The target is a DNA-binding transcriptional regulator of the MarR family, from Actinomycetes.

Target sequence: MTTRWLDQDERAVWMRLQVIGEWLPNAVEAQLRRDAGLTRYEYYVLVILSESPDRSRLMSDLAAATNGSLSRLSHAAAKLEANGFITRDFAPGQRRSTMATLTEEGWRKLVDAAPGHVENVRQLLFDRLTPEQTKALLDALDPLFGPGWQVRVGLPPNC

Starting design, a 64-residue minibinder: MVSKELLEIIRETFKEYTGSKRKGSDAAYVVSRWSKDDEEGIELFKEIVKNYRENGSTFSPIFL

This is the structural model for those sequences.
């Protein structure tokens, strides 16, 4: 069996993706922690809840939608609840099922945190690209995803 | 600051458009917090409406 070694362009892309995969999430989280006191995962939990029916989801569904384990979600939820941003209650008619619900304070927190987050994303990535490069990057990334991937990770289908 | 008059128009307009009192109030709040004046408020509201029409969600693509 002969190894299908990467060529020069493939290696250059691969190394950049590995570095971005470490650097970008950390840079996003650093700004959120500094300016909003939220981790990246906590911010995303609030986003998913904000668009959920009645701003509520079963904890198991929320973990799936946020790409986290139930354990990771439970840890984040404890902090969010202690700060008054969510509540957790037993689901109506479901034994041992817990619903997480975004509070008004949690929603206002999300709204107030979003501009700084978006500005940081622009500075980290899109301010460094032309519109043509942004479109080319999207075209290059799309084949890496299977059909319906947005729903599997809690995103709207047209993202 | 975005005027109270514009915020009330936004609240009622989006409530009627979506059939949801909460969505109307949410849109007015977002515009009040993210816009420096009525001109920016109107442009942001247009984006909120477009996002709802195209994606069925009001704020999540904007938050991300």
């Amino acid at each position: 069996m002969t190894t299908r070694w990467l060529d020069q362009d493939e290696r250059a892309v691969w190394m950049r993706l590995q570095v971005i995969g470490e650097w970008l999430p950390n840079a996003v989280e650093a700004q959120l922690r500094r300016d909003a006191g939220l981790t990246r995962y906590e911010y995303y939990v609030l986003v998913i809840l904000s668009e959920s029916p009645d701003r509520s989801r079963l904890m198991s569904d929320l973990a799936a939608a946020t790409n986290g384990s139930l354990s990771r979600l439970s840890h984040a939820a404890a902090k969010l609840e202690a700060n008054g941003f969510i509540t957790r209650d037993f689901a109506p008619g479901q034994r041992r099922s817990t619903m997480a619900t975004l509070t008004e304070e949690g929603w206002r927190k999300l709204v107030d945190a979003a501009p700084g987050h978006v500005e940081n994303v622009r500075q980290l990535l899109f301010d460094r690209l032309t519109p043509e490069q942004t479109k080319a990057l999207l075209d290059a990334l799309d084949p890496l995803f299977g059909p319906g991937w947005q729903v599997r990770v809690g995103l709207p289908p047209n993202c | 600051m975005v005027s109270k008059e514009l915020l009330e128009i936004i609240r009622e307009t989006f409530k009627e458009y979506t059939g949801s009192k909460r969505k109307g109030s949410d849109a007015a709040y977002v515009v009040s917090r993210w816009s420096k004046d009525d001109e920016e408020g109107i442009e942001l509201f247009k984006e909120i409406v477009k996002n709802y029409r195209e994606n069925g969600s009001t704020f999540s693509p904007i938050f991300l």

The site on the target has a largely nonpolar helical surface, including Tyr43, Tyr44, Val47, Trp107, Leu110, Val111, Ala114 and Pro115. It also takes in the charged Glu51, Arg55, Glu104, Arg108 and Asp112, and a tail running from Leu155 to Cys159. The binder meets it with helix 2, helix 3 and a C-terminal loop.

All structures and binding effects here are computational predictions; none was measured. Each design mutates the baseline, the best binder so far, and its mutations carry forward only if it becomes the new baseline.

We begin with V30I, S57T and L64D. On helix 2, binder Val30 rests against target Trp107 and Val111. In the loop, Ser57 grazes target Glu51 and Pro156, while Leu64 contacts target Tyr44, Val47 and Leu155 and hydrogen-bonds through its backbone to His117. In the modelled complex, this variant binds less favorably than the baseline. Ile30 keeps the same partners, but Thr57 and Asp64 have no stable ones, and the binder shifts. Putting a charge on a nonpolar patch is a plausible cause, though L64D is not tested alone.

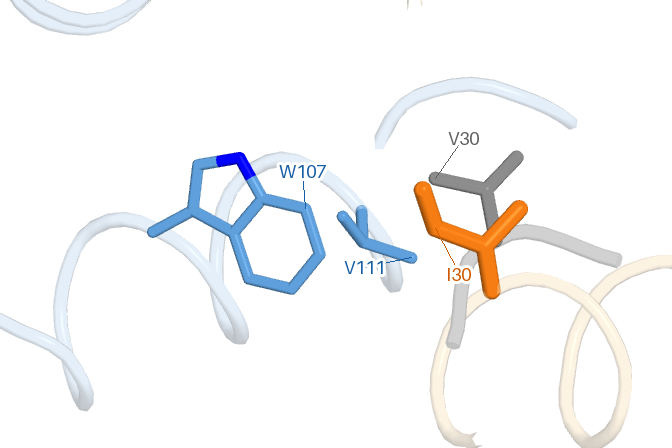
V30I, with the old side chain in gray, the new one in orange, and target Trp107 and Val111 in blue. Dashes in these pictures mark polar contacts in a single prediction; only those that persist from model to model count as bonds in the text.

W34V replaces a helix 2 tryptophan that covers target Val111, Ala114 and Pro115 and hydrogen-bonds to the Val111 backbone. The prediction classes this mutant as affinity-neutral, so the baseline stays. Val34 only brushes target Val111 and Pro115, while binder Asn55 gains a hydrogen bond to the backbone of target Asn158, which may offset the loss.

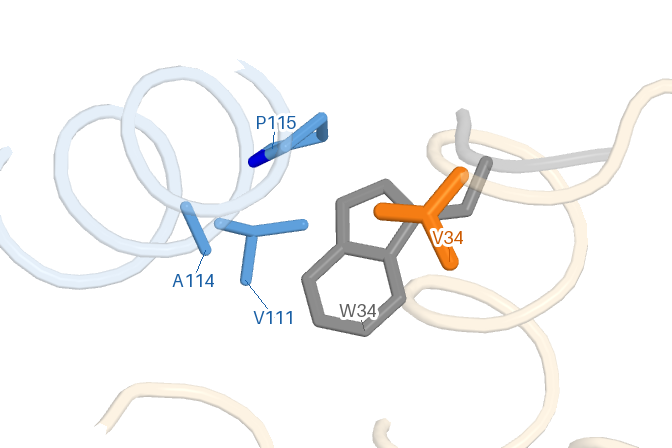
W34V beside target Val111, Ala114 and Pro115.

Next come D26E and F63Y. Asp26, on helix 2, forms a salt bridge with target Arg55 and touches Trp107. Loop residue Phe63 lies against target Val47, Leu110, Val111 and Ala114, its backbone hydrogen-bonded to Tyr43. For this pair, the predicted binding verdict is neutral. Glu26 keeps both contacts but approaches the like-charged target Glu104. Tyr63 retains target Tyr43, Val47 and Leu110. Preserving the acid and the aromatic ring probably explains the tolerance.

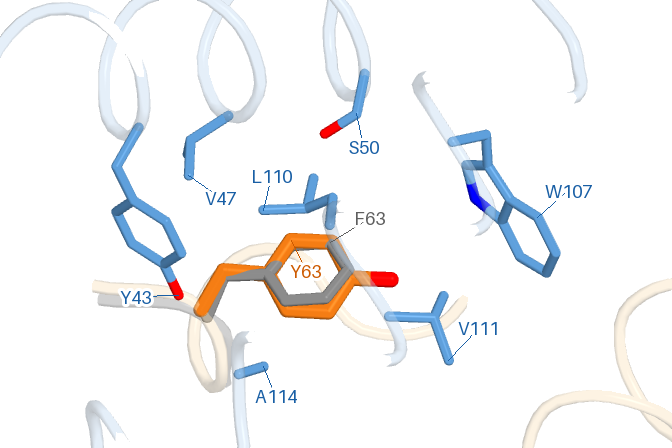
F63Y among target Tyr43, Val47, Leu110, Val111 and Ala114.

T58V and P61N both alter the loop, where Thr58 hydrogen-bonds to target Glu51 through backbone and side chain, and Pro61 sits against target Pro156. If both are made, the binder is expected to bind about equally well. The new residues make only glancing contacts, and binder Ser60 also lets go of target Glu51. The contacts do not explain why this costs so little.

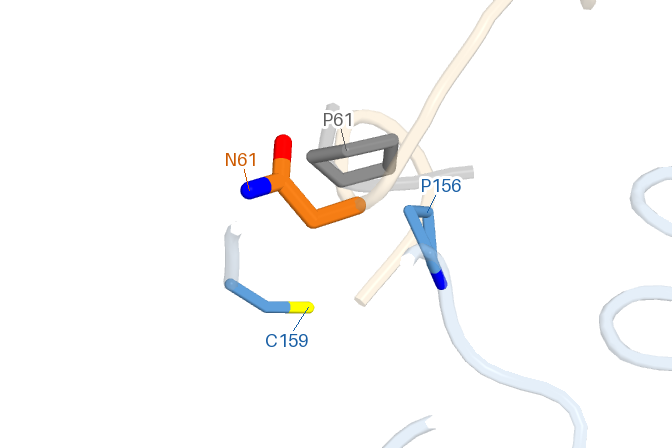
P61N near target Pro156 and Cys159.

Now take G24A, W34Y and E54D. Gly24, on helix 2, has no stable target contact, Trp34 covers target Val111, Ala114 and Pro115, and Glu54, on helix 3, skims target Asn158. In the computed complex, this variant binds more favorably, and it becomes the baseline. Tyr34 still touches target Val111 and Pro115 and keeps the hydrogen bond, while binder Asp54 and Asn55 both hydrogen-bond to target Asn158. A firmer hold on the tail may help, as may alanine's preference for helices, but the credit cannot be divided here.

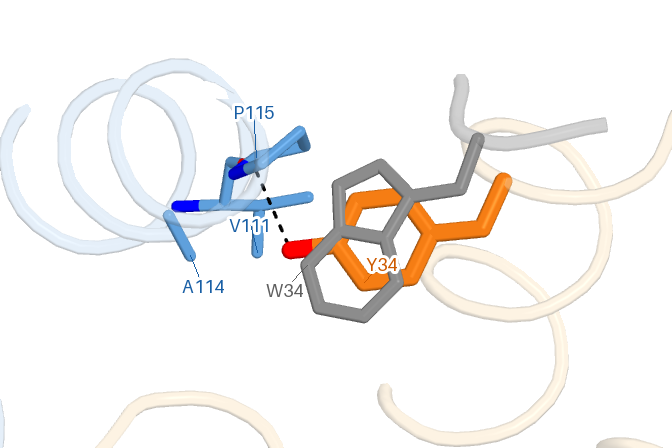
W34Y with target Val111, Ala114 and Pro115.

R33E is paired with P61F. Arg33, on helix 2, touches target Val111 and forms a salt bridge with Asp112, while Pro61 contacts target Pro156. The predicted classification is affinity-enhancing, and both mutations join the baseline. Glu33 still touches target Val111 but now faces the like charge of Asp112, and Phe61 has no lasting contact. The benefit may be indirect, through a rearranged loop: binder Ser57 gains a hydrogen bond to target Glu51, and both Ser57 and Ser60 settle against target Pro156.

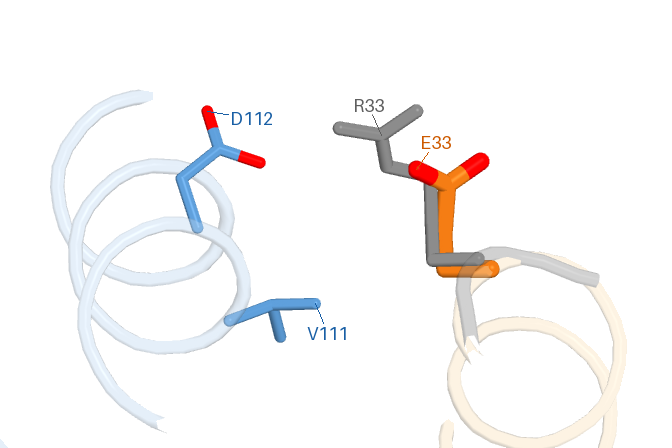
R33E next to target Val111 and Asp112.

D54E restores glutamate where Asp54 hydrogen-bonds through its backbone to target Asn158. Looking at this reversal, the computed verdict is neutral, and Asp54 stays. Glu54 makes the same bond, as is reasonable for a main-chain interaction. This suggests that E54D was not the main source of the earlier gain.

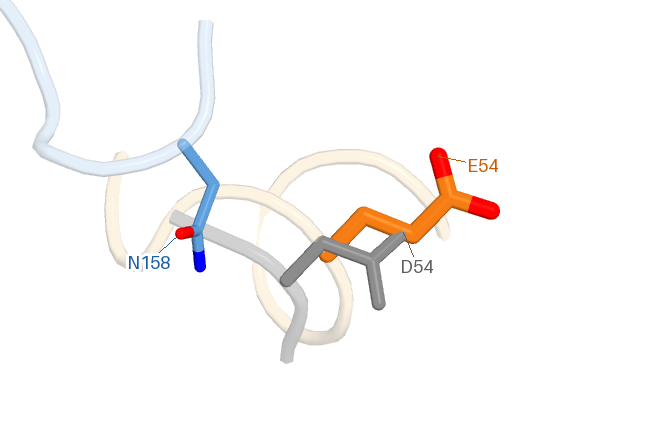
D54E beside target Asn158.

Consider Y34I, N55L and T58N. Tyr34 contacts target Val111 and Pro115. Asn55, on helix 3, lies against target Pro156 and Asn158 and hydrogen-bonds to the latter's backbone, while the Thr58 backbone bonds to target Glu51. If these mutations are made, predicted binding is far worse. Ile34 and Leu55 still pack against the target, but all three positions lose their hydrogen bonds, as does binder Asp54. Since valine was tolerated at 34, the changes at 55 and 58 are the likelier causes.

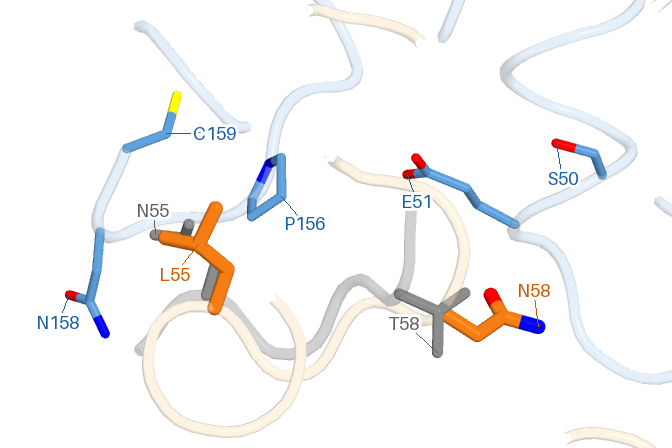
N55L and T58N with target Glu51, Pro156, Asn158 and Cys159.

K23Y, E33R and Y34R all fall on helix 2. Lys23 has no regular partner, Glu33 touches target Val111 near Asp112, and Tyr34 meets target Val111 and Pro115. The modelled variant binds far less favorably than the baseline. Tyr23 stays unengaged, and Arg33 recovers the salt bridge with target Asp112, but neither arginine holds target Val111. Two long, charged side chains may suit this nonpolar stretch poorly, despite the ion pair.

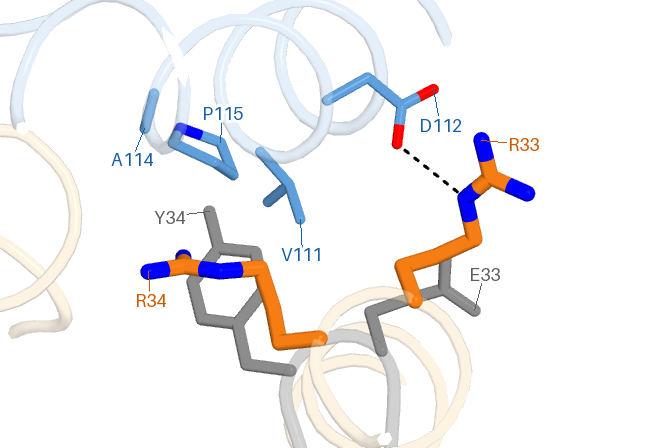
Y34R and E33R with target Val111, Asp112, Ala114 and Pro115.

Y29R changes a helix 2 tyrosine that lies on target Trp107 and Val111 and hydrogen-bonds to Arg108. This mutant is predicted to be strongly affinity-reducing. Arg29 keeps target Trp107 and gains a salt bridge with Glu104, but loses Val111 and sits near target Arg55 and Arg108. Lost ring packing and charge repulsion probably outweigh the new bridge.

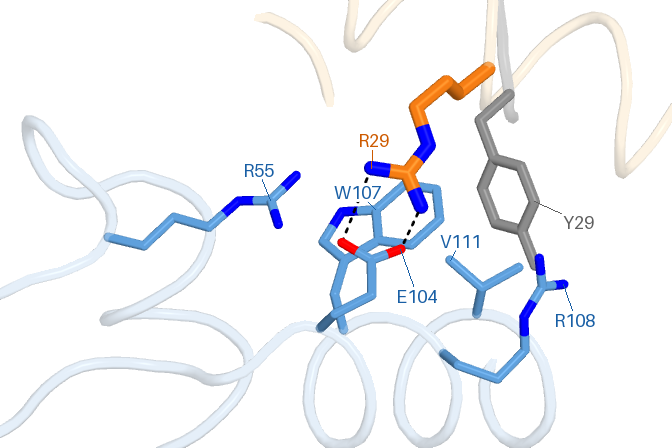
Y29R among target Arg55, Glu104, Trp107, Arg108 and Val111.

Another design combines E33M and F59Y. Glu33 touches target Val111 near Asp112, and loop residue Phe59 leans on target Trp107, its backbone hydrogen-bonded to Glu51. Here the predicted binding verdict is unfavorable. Met33 and Tyr59 preserve the packing and the hydrogen bond, and the like-charge pairing disappears, so the contacts offer no clear reason.

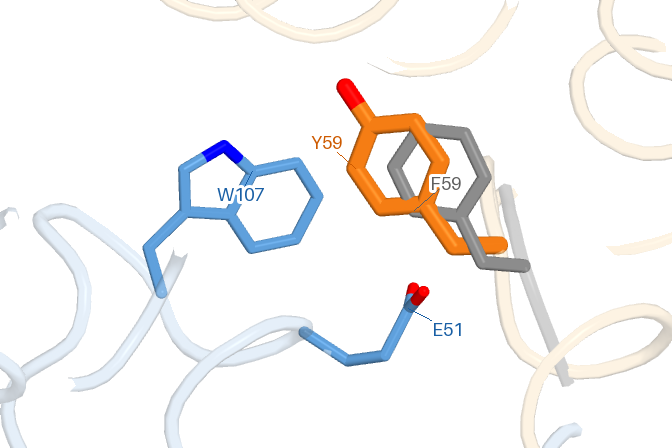
F59Y beside target Glu51 and Trp107.

Now consider D54R, N55Q and F63R. Asp54 and Asn55 hydrogen-bond to target Asn158, while Phe63 nestles among target Val47, Trp107, Leu110, Val111 and Ala114. With these mutations, the binder is expected to bind far worse. Arg54 hardly reaches target Asn158, Gln55 and Arg63 have no stable contacts, and the binder moves. The nonpolar pocket probably cannot accommodate arginine's charge, although losing hold of the tail may also matter.

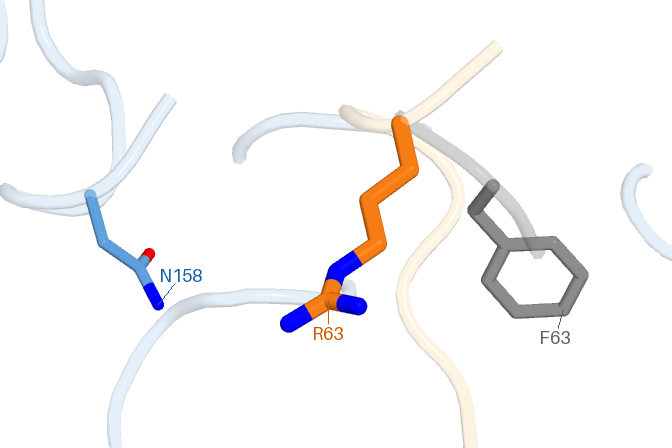
F63R, with the old binder superimposed on the new pose and target Asn158 drawn.

Y29R appears again, with N55H. Tyr29 contacts target Trp107, Arg108 and Val111, and Asn55 contacts target Pro156 and Asn158. In the computed complex, this variant binds far less favorably than the baseline. Arg29 again pairs with target Glu104 close to Arg108. His55 hydrogen-bonds to the backbone of target Pro157 and touches Asn158 and Cys159. Y29R alone could account for the drop, so histidine's own effect remains unknown.

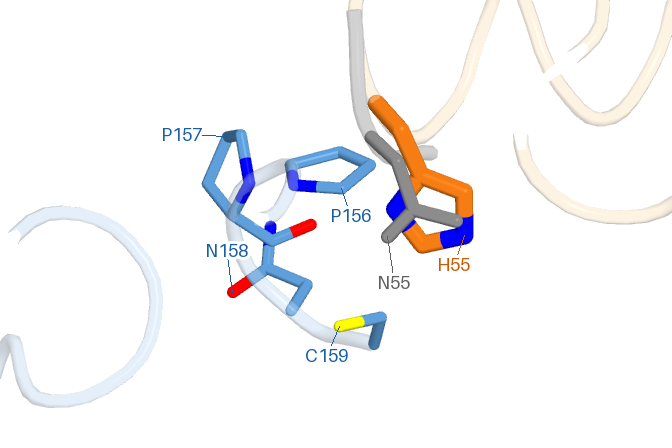
N55H along target Pro156, Pro157, Asn158 and Cys159.

R22L replaces a helix 2 arginine that lies against the like-charged target Arg55. The computed classification is affinity-reducing. Leu22 makes no lasting contact, and binder Ser60 leaves target Pro156. Arginines can stack despite their shared charge, so the original contact may be worth more than its repulsion costs.

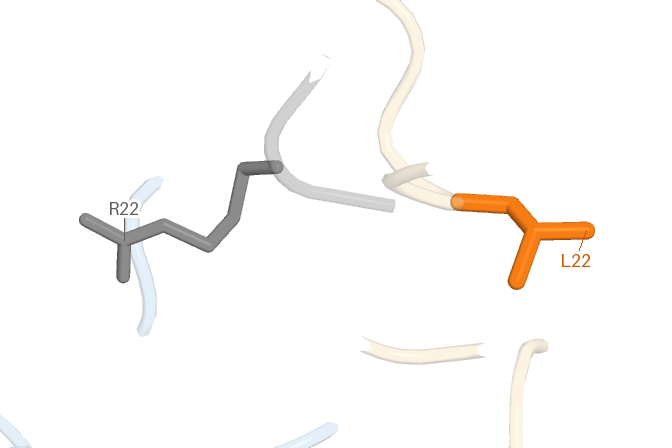
R22L, with the old binder superimposed on the new pose and no target residue near enough to draw.

R22Q, F59N and F63M come together. Arg22 touches target Arg55, Phe59 leans on target Trp107, and Phe63 occupies the pocket around target Val47 and Leu110. Looking at this trio, the predicted verdict is strongly unfavorable. Gln22 only grazes target Arg55. Asn59 keeps target Trp107 and hydrogen-bonds to Ser50 and Glu51, while Met63 moves to target His117, Val118 and Val121. The added polar contacts apparently cannot make up for two aromatic rings and the arginine contact.

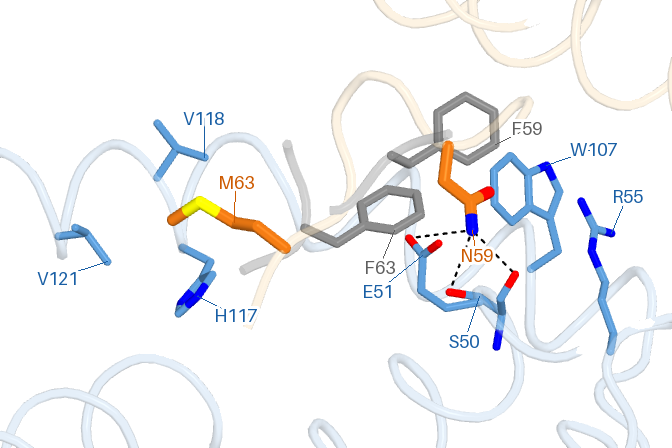
F63M and F59N with target Ser50, Glu51, Trp107, His117, Val118 and Val121.

F59R and S60H change loop neighbors that rest on target Trp107 and Pro156, respectively. If both are made, the binder is predicted to bind far worse. Arg59 keeps the backbone hydrogen bond to target Glu51 but trades Trp107 for packing against that glutamate. His60 stays on target Pro156, which binder Asn55 and Ser57 both lose. Lost aromatic packing, crowding by histidine or both could be responsible.

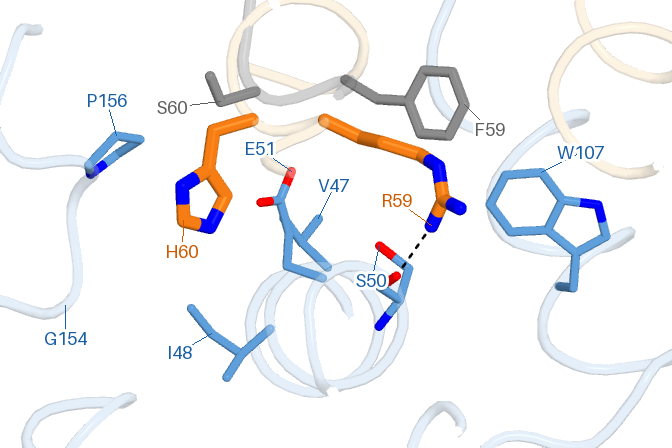
F59R and S60H near target Val47, Glu51, Trp107 and Pro156.

R22Y and F63V replace the arginine beside target Arg55 and the phenylalanine in the pocket around target Val47 and Leu110. In the model, this variant binds far less favorably than the baseline. The binder cannot be placed reliably, so no new contacts can be described. Valine may be too short to fill the pocket, but R22Y could contribute too.

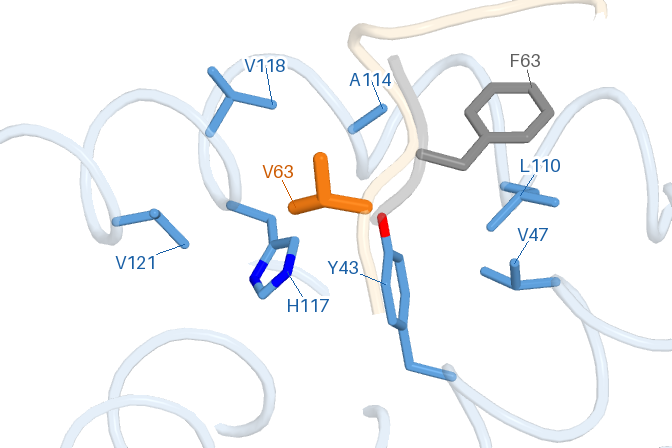
F63V with target Tyr43, Val47, Leu110, Ala114 and His117.

Y34H exchanges the ring that contacts target Val111 and Pro115 and hydrogen-bonds to the Val111 backbone. The prediction classes it as affinity-reducing. His34 keeps these interactions, but binder Glu33 loses target Val111 and binder Ser57 loses its hydrogen bond to target Glu51. The cost may be indirect, since the earlier tolerance of valine argues against size alone.

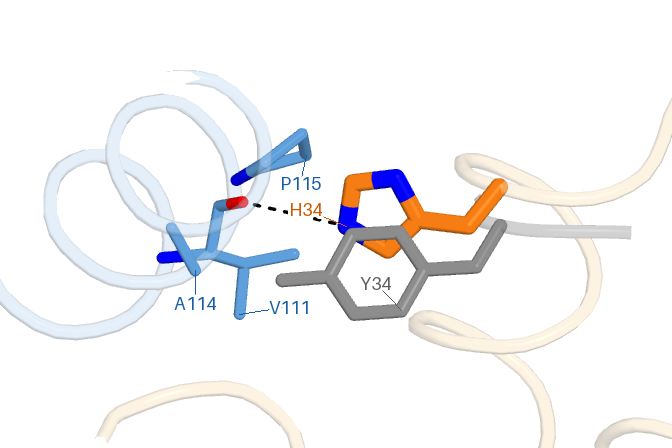
Y34H beside target Val111, Ala114 and Pro115.

R53K changes a helix 3 residue with no stable target contact. For this mutation, the predicted binding verdict is favorable, and it joins the baseline. Lys53 has no stable contact either, so the interface contacts leave the gain unexplained.

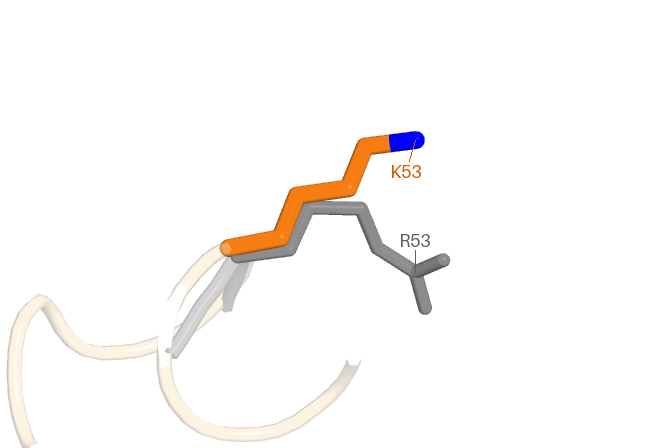
R53K, with no target residue close enough to show.

The best design overall carries G24A, R33E, W34Y, R53K, E54D and P61F. It is predicted to bind far better than the starting design, and its interface is modelled with confidence.

Final sequence: MVSKELLEIIRETFKEYTGSKRKASDAAYVVSEYSKDDEEGIELFKEIVKNYKDNGSTFSFIFL

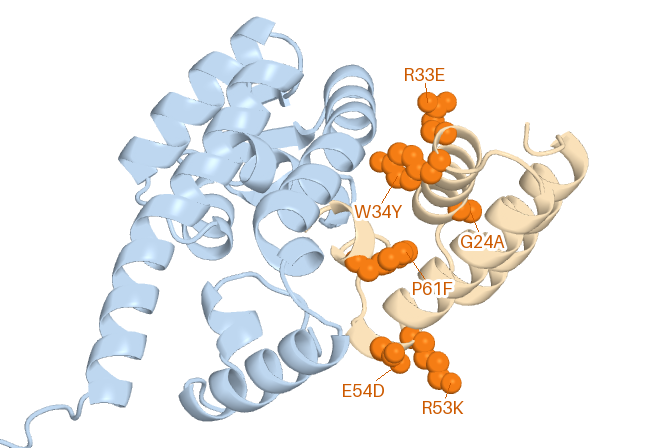
The final complex, with the target in pale blue, the binder in pale orange and the side chains that differ from the start as orange spheres.

For this target, the predictions favor aromatic and nonpolar anchors. Binder Tyr29 and Phe59 lie on target Trp107, binder Phe63 fills the pocket around target Val47 and Leu110, and binder Leu64 covers target Tyr44, Val47 and Leu155. Tyrosine appears tolerable at 63. Among these anchors only position 29 was tested alone, so the others rest on combined mutations.

Around them, the predictions favor arginine at binder position 22 and an acid at 26, both meeting target Arg55, and tyrosine over histidine at 34, against target Val111 and Pro115. Small polar residues at binder positions 55, 57, 58 and 60 suit target Glu51 and the tail. Binder Lys53 is favored without a steady contact, whereas Ala24, Glu33 and Phe61 are supported only in combination.

The predictions argue against charged residues at binder positions 29, 59, 63 and 64, and against giving up the rings at 59 and 63. They also discourage judging by charge pairing alone: designs that gain a salt bridge while losing packing on target Val111 are predicted to bind far worse, and the best design keeps two like-charge pairs.